Our target was a TRAM domain-containing protein from Verrucomicrobiota, possibly a single domain of it: MSPDTKVSLTIEDIAFGGEGVARLNGFVVFVPFVLPDEVVEAEITEVKKKFARARLLRVLRASPDRVAPECRYFGDCGGCQYQHVGYAAQLRIKHKQITDLFQRIGGFAGSAIEPVVPCLQQYGYRNRIMVRSQWDKFKKGLNIGFIRHDNRLVLDIEECKIAGPALNEQINRVRAEPPAKGGLKVALRVAP

Our starting binder was this nanobody: QVQLVESGGSLVQPGGSLRLSCAASGRTSSIKATGWFRQAPGKEREFVAAIIFIVDYPNYADSAKGRFTLSRDNTKNTVYLQMNSLKPDDTAVYYCAAIEYLSSELREENYDYWGQGTQVTVSS

Predicted starting complex, target first:
């Protein structure tokens, strides 16, 4: 890992799917876990013909909309994109994304799109998840959890904050009696 | 810690071509981008072109697009500016500059090292 890949980026927008968008001399760079108008230090991890991806190293100038995430796995887990963002800002980001999509595809004026309706429950809202098993040769054991945001490795988790109590109970049962091997997917759901 | 030396400037007729070189020495592994600026008599120094090494992405001022091409030779720590279809308005001192710390904007004041310049004269 080379320190020569570090860059300072000003975040211009949030792309569909939750990644921040910055430009480096006009070249698009995607950075997860950031907010518009933030200045961040990031490390370039992947370079494609038309864009690059970067890993967030630290926030140099934070947005007032930034909040501390509740989940201790945030930043590593691939299942959440917005826990660093205050809820009101999340709604504004989603509204803008939907407005931009309709303008790009359908030509609607932005004022024709009504505001996003808030959800009363900001955590515990999922009734379906997919946990995976993966052998970790360094700890000589199975990881049970979710794919990390930055690679294909499975992050070992004890709970998921966006899953309700019933799903977390099922996670605990899978961990107590794990699959015989890595590489398996286990779909968990709570009936409606 | 980094020295930049431009070369290749000369007198040329309109429509002609020149290739400028910017050779870097010293702690060259720390350089993340190289740019070219120019200053005509009585004018402010202006951006011409820059290339960011990690993404291999050149960007050009409007006045340079289509006529000038950046390239580099990593084995010689040298960046080249190929200038074609030269016009009298291209007459200027051309400066090479380098950046050690990248940011979203590569403004003139963010360049850490500057060469002494090379004179390009396009006869009218």
């Amino acid at each position: 890992m080379s320190p020569d890949t570090k860059v300072s980026l000003t975040i211009e927008d949030i792309a569909f799917g939750g990644e921040g968008v910055a430009r480096l001399n006009g070249f698009v760079v995607f950075v997860p876990f950031v907010l518009p108008d933030e200045v961040v230090e990031a490390e370039i991890t992947e370079v494609k013909k038309k864009f690059a991806r970067a890993r967030l190293l630290r926030v140099l100038r934070a947005s007032p909309d930034r909040v501390a995430p509740e989940c201790r796995y945030f930043g590593d887990c691939g299942g959440c994109q917005y826990q660093h963002v205050g809820y009101a800002a999340q709604l504004r980001i989603k509204h803008k994304q939907i407005t931009d999509l309709f303008q790009r595809i359908g030509g609607f004026a932005g004022s024709a799109i009504e505001p996003v309706v808030p959800c009363l429950q900001q955590y515990g809202y999922r009734n379906r998840i997919m946990v995976r098993s993966q052998w970790d040769k360094f700890k000589k054991g199975l990881n049970i959890g979710f794919i990390r945001h930055d690679n294909r490795l499975v992050l070992d988790i004890e709970e998921c904050k966006i899953a309700g109590p019933a799903l977390n109970e099922q996670i605990n049962r899978v961990r107590a009696e794990p699959p015989a091997k890595g590489g398996l997917k286990v779909a968990l759901r709570v009936a409606p | 810690q980094v020295q930049l030396v431009e070369s290749g400037g000369s007198l040329v007729q309109p429509g002609g071509s020149l290739r400028l070189s910017c050779a870097a020495s010293g702690r060259t592994s720390s350089i993340k981008a190289t740019g070219w600026f120019r200053q005509a008599p009585g004018k402010e120094r202006e951006f011409v072109a820059a290339i960011i090494f990690i993404v291999d992405y050149p960007n050009y001022a409007d006045s340079a697009k289509g006529r000038f091409t950046l390239s580099r030779d990593n084995t010689k720590n040298t960046v080249y500016l190929q200038m074609n279809s030269l016009k009298p308005d291209d007459t200027a001192v051309y400066y090479c500059a380098a950046i050690e710390y990248l940011s979203s904007e590569l403004r003139e004041e963010n360049y850490d090292y500057w060469g002494q310049g090379t004179q390009v004269t396009v006869s009218s």

Residues are numbered sequentially along each chain, rather than by an antibody scheme. All the structures and binding changes here were computed from predicted interfaces, and none was measured.

The site was a patch of strands and loops. In the binder's CDR3, L102 and S104 paired backbones with target S8, and S104 also hydrogen-bonded to the main chain of target T10, R23 and N25. CDR2 set I52, I54, V55 and Y57 against a hydrophobic surface formed by target L24, F27, I44 and V47. Binder N59 hydrogen-bonded to target N25, and K32 in CDR1 made a salt bridge with target D4.

Each step mutated the best design so far, which we'll call the template.

## Step 1: Y57W+L106G

With Y57W+L106G, predicted binding was greatly reduced. Binder Y57 had rested on target F27, and L106 on target N25, but the variant could not be placed reliably. A larger ring may have fitted poorly, or glycine may have cost packing and loosened CDR3. We kept the starting design.

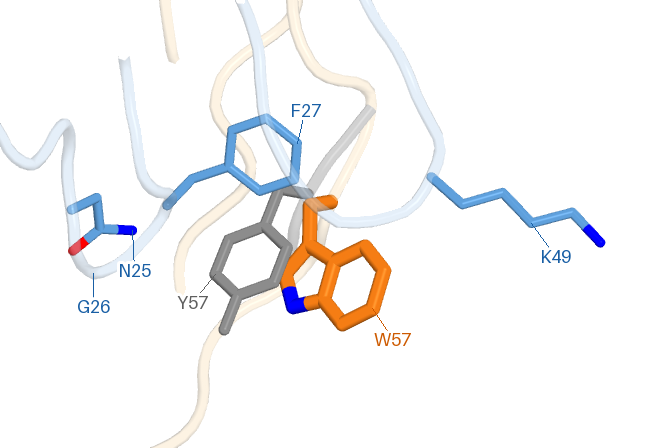
Y57W is overlaid on the earlier pose near target N25, G26 and F27, with the old side chain gray, the new one orange and target residues blue. In every panel, a dashed line is a polar contact in that particular model; a bond that most other predictions lack is treated as absent in the text.

## Step 2: L106M

L106M improved predicted binding and gave us a new template. Like leucine, methionine lay against target N25. Nearby, binder S103 gained packing with target S8, and S104 with target L9 and T10, although binder K32 lost its packing with target D4 and N59 its bond to the target N25 backbone. Perhaps the flexible, unbranched side chain let CDR3 settle against the strand.

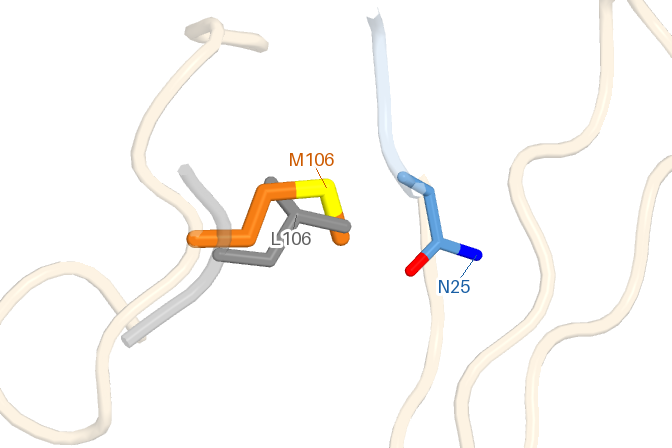
L106M is shown beside target N25.

## Step 3: L102K+S104T

The L102K+S104T variant was expected to be a much weaker binder. Binder L102 had touched target V7, while S104 sat against target L9 and T10; afterwards, no trustworthy arrangement emerged. A charge on a hydrophobic surface or an extra methyl beside the strand could each have been responsible.

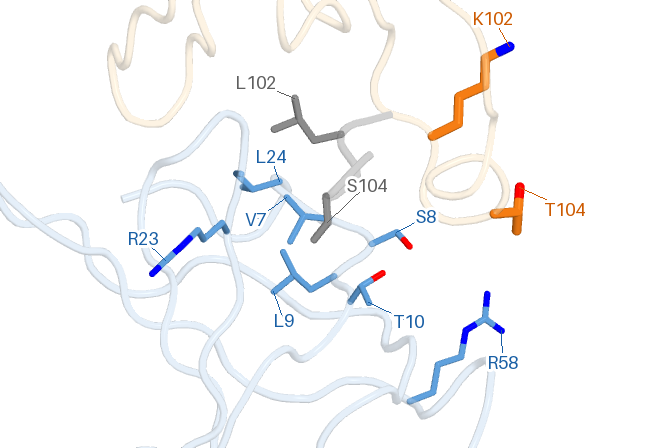
L102K+S104T is overlaid on the earlier pose near target V7, S8, T10 and L24.

## Step 4: Y57N+S104D

Predicted binding was reduced by Y57N+S104D. The binder's Y57 had covered target N25, G26 and F27, and the new contacts were uncertain. Asparagine offered no aromatic surface, and aspartate could not donate a hydrogen bond as serine's hydroxyl could, so either loss may have mattered.

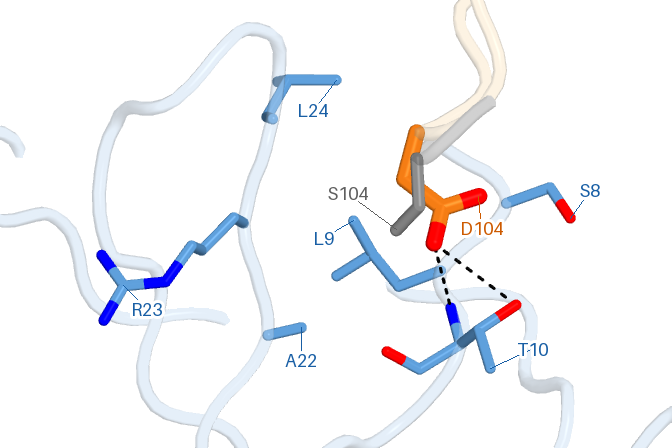
S104D is shown with target S8, L9, T10 and R23.

## Step 5: I54V+S104T

Next came I54V+S104T, expected to be a weaker binder. Yet valine still met target T5 and I44, threonine preserved serine's contacts, and binder N59 regained its bond to the target N25 backbone. The contacts did not explain this result, and the template stayed.

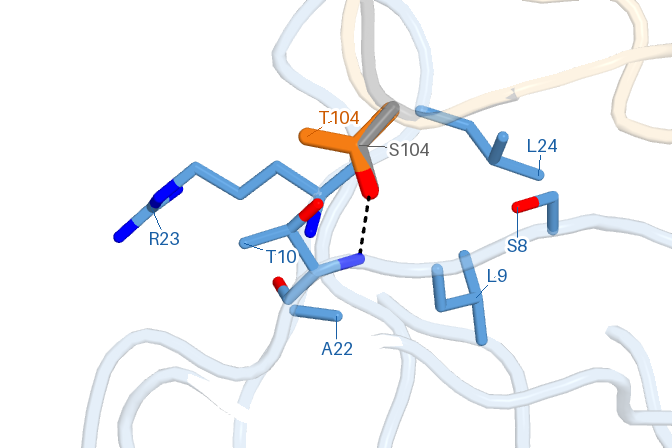
S104T is shown among target S8, L9, T10 and R23.

## Step 6: A50G+I51L

A50G+I51L left predicted binding essentially unchanged and was not kept. The backbone of binder A50 had hydrogen-bonded to target N25, which I51 only grazed. Neither replacement held a consistent contact, suggesting that these peripheral interactions contributed little.

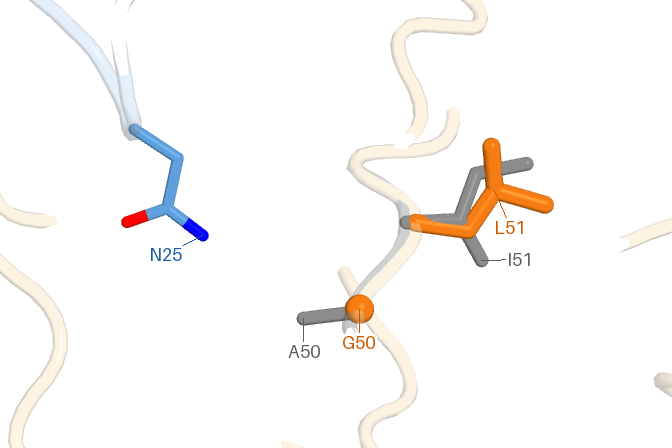
A50G+I51L is shown next to target N25.

## Step 7: L102F

The single mutation L102F sharply reduced predicted binding. Leucine had combined packing against target V7 with backbone pairing to target S8, whereas phenylalanine left the binder without a dependable placement. Hydrophobicity alone was apparently insufficient here, and the rigid ring may have been too bulky.

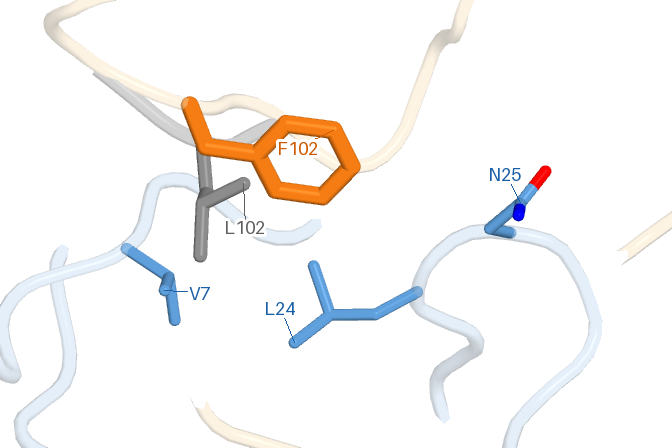
L102F is shown with target V7, L24 and N25.

## Step 8: N59S+S104T

For N59S+S104T, the expectation was a far weaker binder. Binder N59 had leaned on target N25, and S104 on target L9 and T10, but the variant's position was unresolved. Shortening residue 59 may have removed useful support. S104T had now appeared in three setbacks, though never alone.

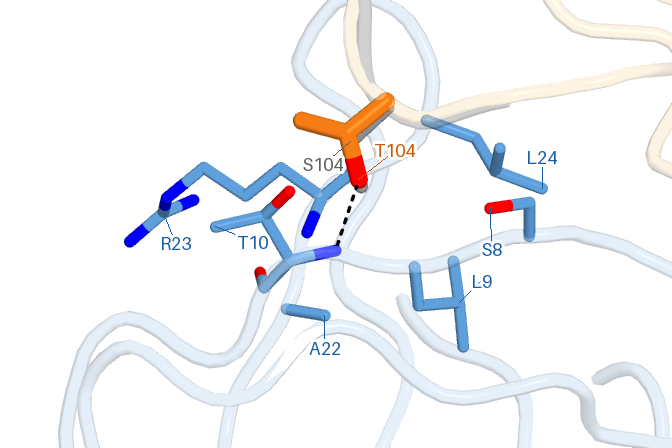
S104T is shown near target S8, T10, R23 and L24.

## Step 9: E100R+S103T

With E100R+S103T, predicted binding improved, and both mutations joined the template. Binder residue 100 had no lasting target contact before or after, and T103 lay against target S8 as serine had. Elsewhere, binder I54 reached target P3, and N59 recovered its bond to the target N25 backbone. Threonine's preference for extended strands might have helped, as might the altered charge.

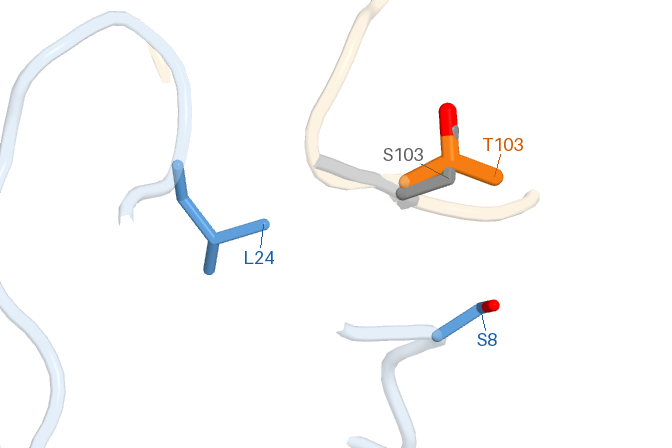
S103T is shown beside target S8 and L24.

## Step 10: I54V+P58A

I54V+P58A was expected to be a stronger binder and became the template. Valine kept target T5 and I44 but let go of P3, while alanine lost proline's faint touch on target N25. Binder N59 and S104 gained hydrogen bonds to that asparagine, as binder A50 lost its bond and I52 its packing there.

Removing proline may have let CDR2 readjust. Recall that I54V was also present in step 5, so its acceptance here cast more suspicion on S104T.

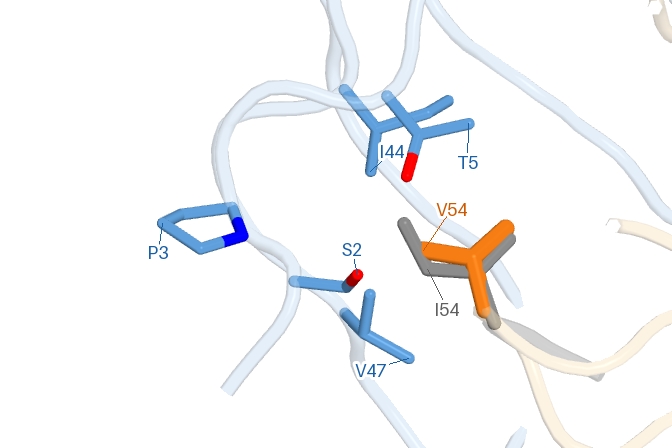
I54V is shown with target P3, T5, I44 and V47.

## Step 11: K32N

Predicted binding was about unchanged with K32N, so we retained lysine. By now, binder K32 no longer engaged the target consistently. Asparagine merely brushed target T5, and binder Y101 lost contact with target V7. This CDR1 position seemed to carry little of the interface.

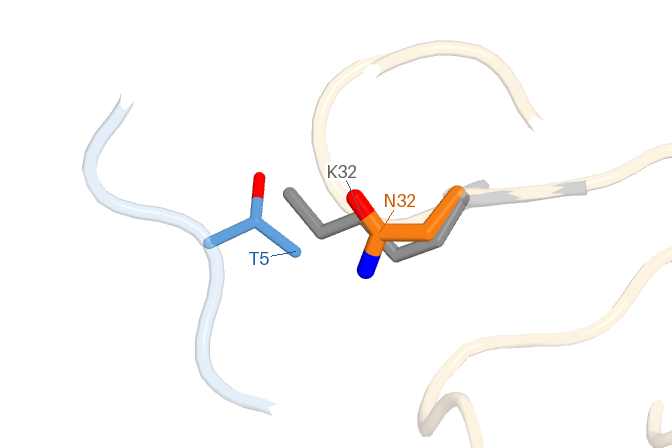
K32N is shown near target T5.

## Step 12: A50I+R107P

The pair A50I+R107P improved predicted binding and was carried forward. Binder residue 50 still only skimmed target N25, and neither residue at 107 held a target contact. Binder M106 shifted from target N25 to L24, while N59 lost its packing against target N25. Methionine's more hydrophobic partner, or a loop stiffened by proline, could explain the gain, but neither mutation was tested alone.

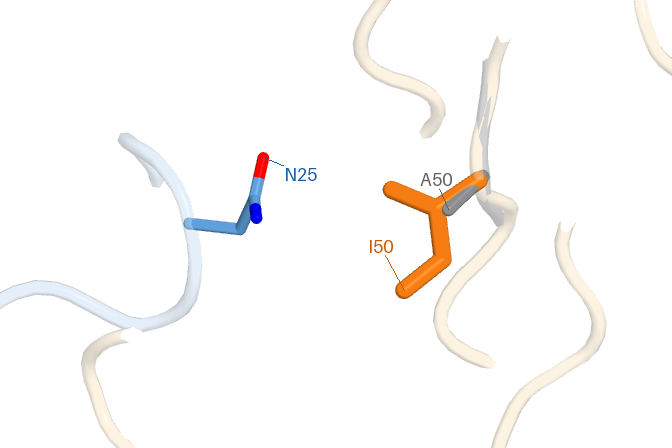
A50I is shown beside target N25.

## Step 13: I52T

I52T gave what was expected to be a weaker binder. Threonine still contacted target L24, but binder N59 lost its hydrogen bonds to target N25, and Y101 its packing with target V7. New contacts from binder K32 to target D4 and from V55 to target L24 apparently did not compensate. A smaller, polar side chain probably suited this hydrophobic surface less well.

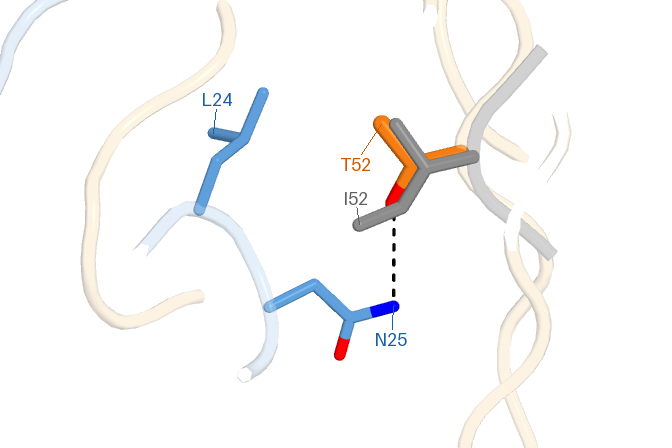
I52T is shown with target L24 and N25.

## Step 14: S104I

On its own, S104I greatly reduced predicted binding. Serine had hydrogen-bonded to the backbone of target S8, T10, R23 and N25; with isoleucine, no convincing complex was found. The likely costs were the missing hydroxyl and a branched side chain in a tight space.

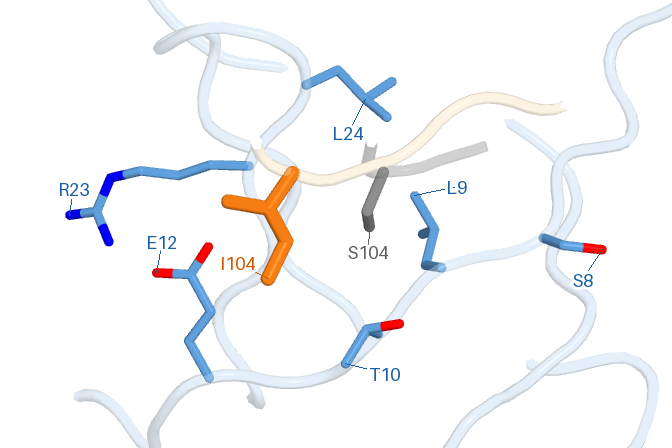
S104I is shown among target S8, L9, T10 and R23.

## Step 15: Y101L+S104P

A much weaker binder was expected from Y101L+S104P. Binder Y101 had lain across target V7 and S8 and hydrogen-bonded to target E41, and leucine maintained none of this. Proline touched target L9 and kept the backbone bond with N25, but lost those to S8, T10 and R23, consistent with its lack of an amide hydrogen and a hydroxyl. Binder T103 also left target S8, although E105 gained a bond to target N25. Both mutations could have contributed.

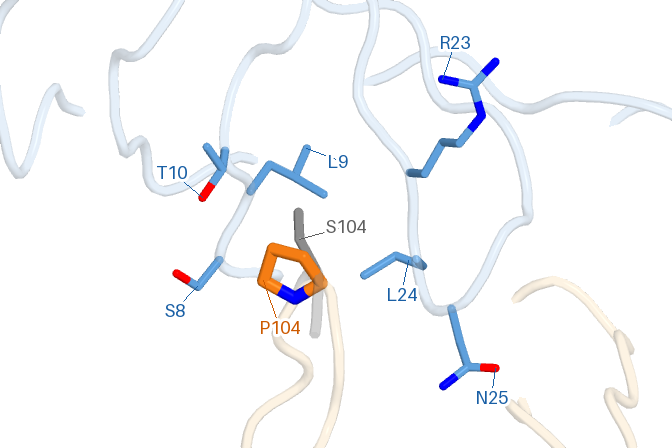
S104P is shown with target S8, L9, T10, R23 and N25.

## Step 16: S104Y

After S104Y, predicted binding was severely reduced. Tyrosine retained backbone pairing with target S8 and N25 and pressed against target L9, T10 and R23. However, the hydrogen bonds to the T10 and R23 backbone disappeared, and binder Y101 lost target V7. Added packing seemingly could not replace a small, closely placed hydroxyl.

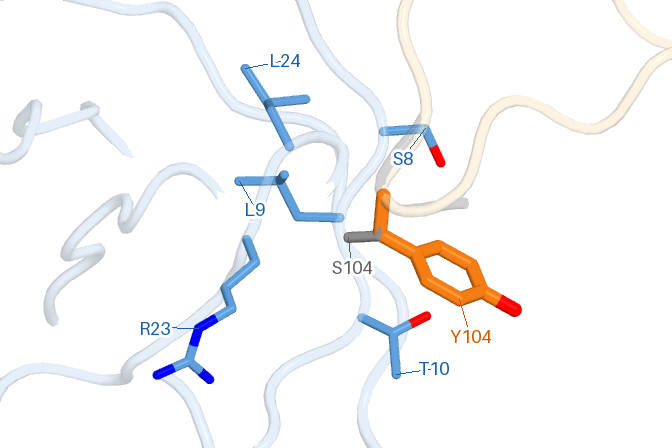
S104Y is shown near target S8, L9, T10 and R23.

## What the predictions favored

The best design came from step 12 and carried A50I+I54V+P58A+E100R+S103T+L106M+R107P. It was expected to be a far stronger binder than the start, and its interface was modelled with confidence.

Here is its sequence: QVQLVESGGSLVQPGGSLRLSCAASGRTSSIKATGWFRQAPGKEREFVAIIIFVVDYANYADSAKGRFTLSRDNTKNTVYLQMNSLKPDDTAVYYCAAIRYLTSEMPEENYDYWGQGTQVTVSS

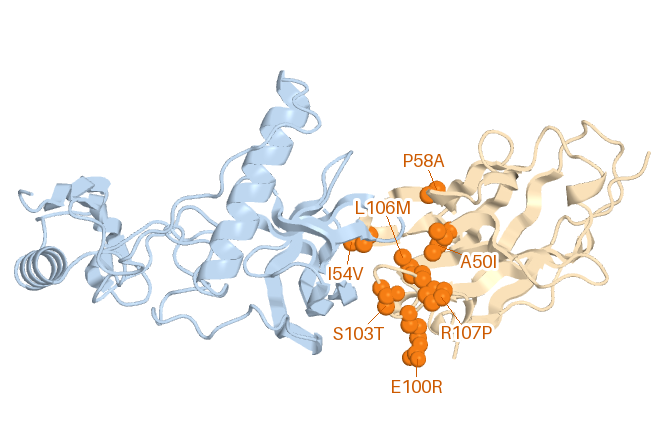
The whole final complex is shown with the target pale blue, the binder pale orange and side chains that differ from the start as orange spheres.

So what did this target want? The predictions favored a CDR3 paired with the strand at target S8. Binder position 102 suited leucine, against target V7 and L24, and position 104 suited serine, small enough to bond with the backbone of target T10 and R23. Around them, binder Y101 reached target V7, S8 and E41, T103 rested on target S8, and a flexible methionine at 106 met target L24.

In CDR2, the favored design covered target L24, F27, I44 and V47 with aliphatic side chains at 52, 54 and 55 and tyrosine at 57, while N59 hydrogen-bonded to target N25. Binder positions 32, 50 and 51 appeared more tolerant.

The clearest things to avoid were phenylalanine at binder 102, a small polar residue at 52, and replacing serine at 104. Every variant that changed that serine, alone or with another mutation, had reduced predicted binding.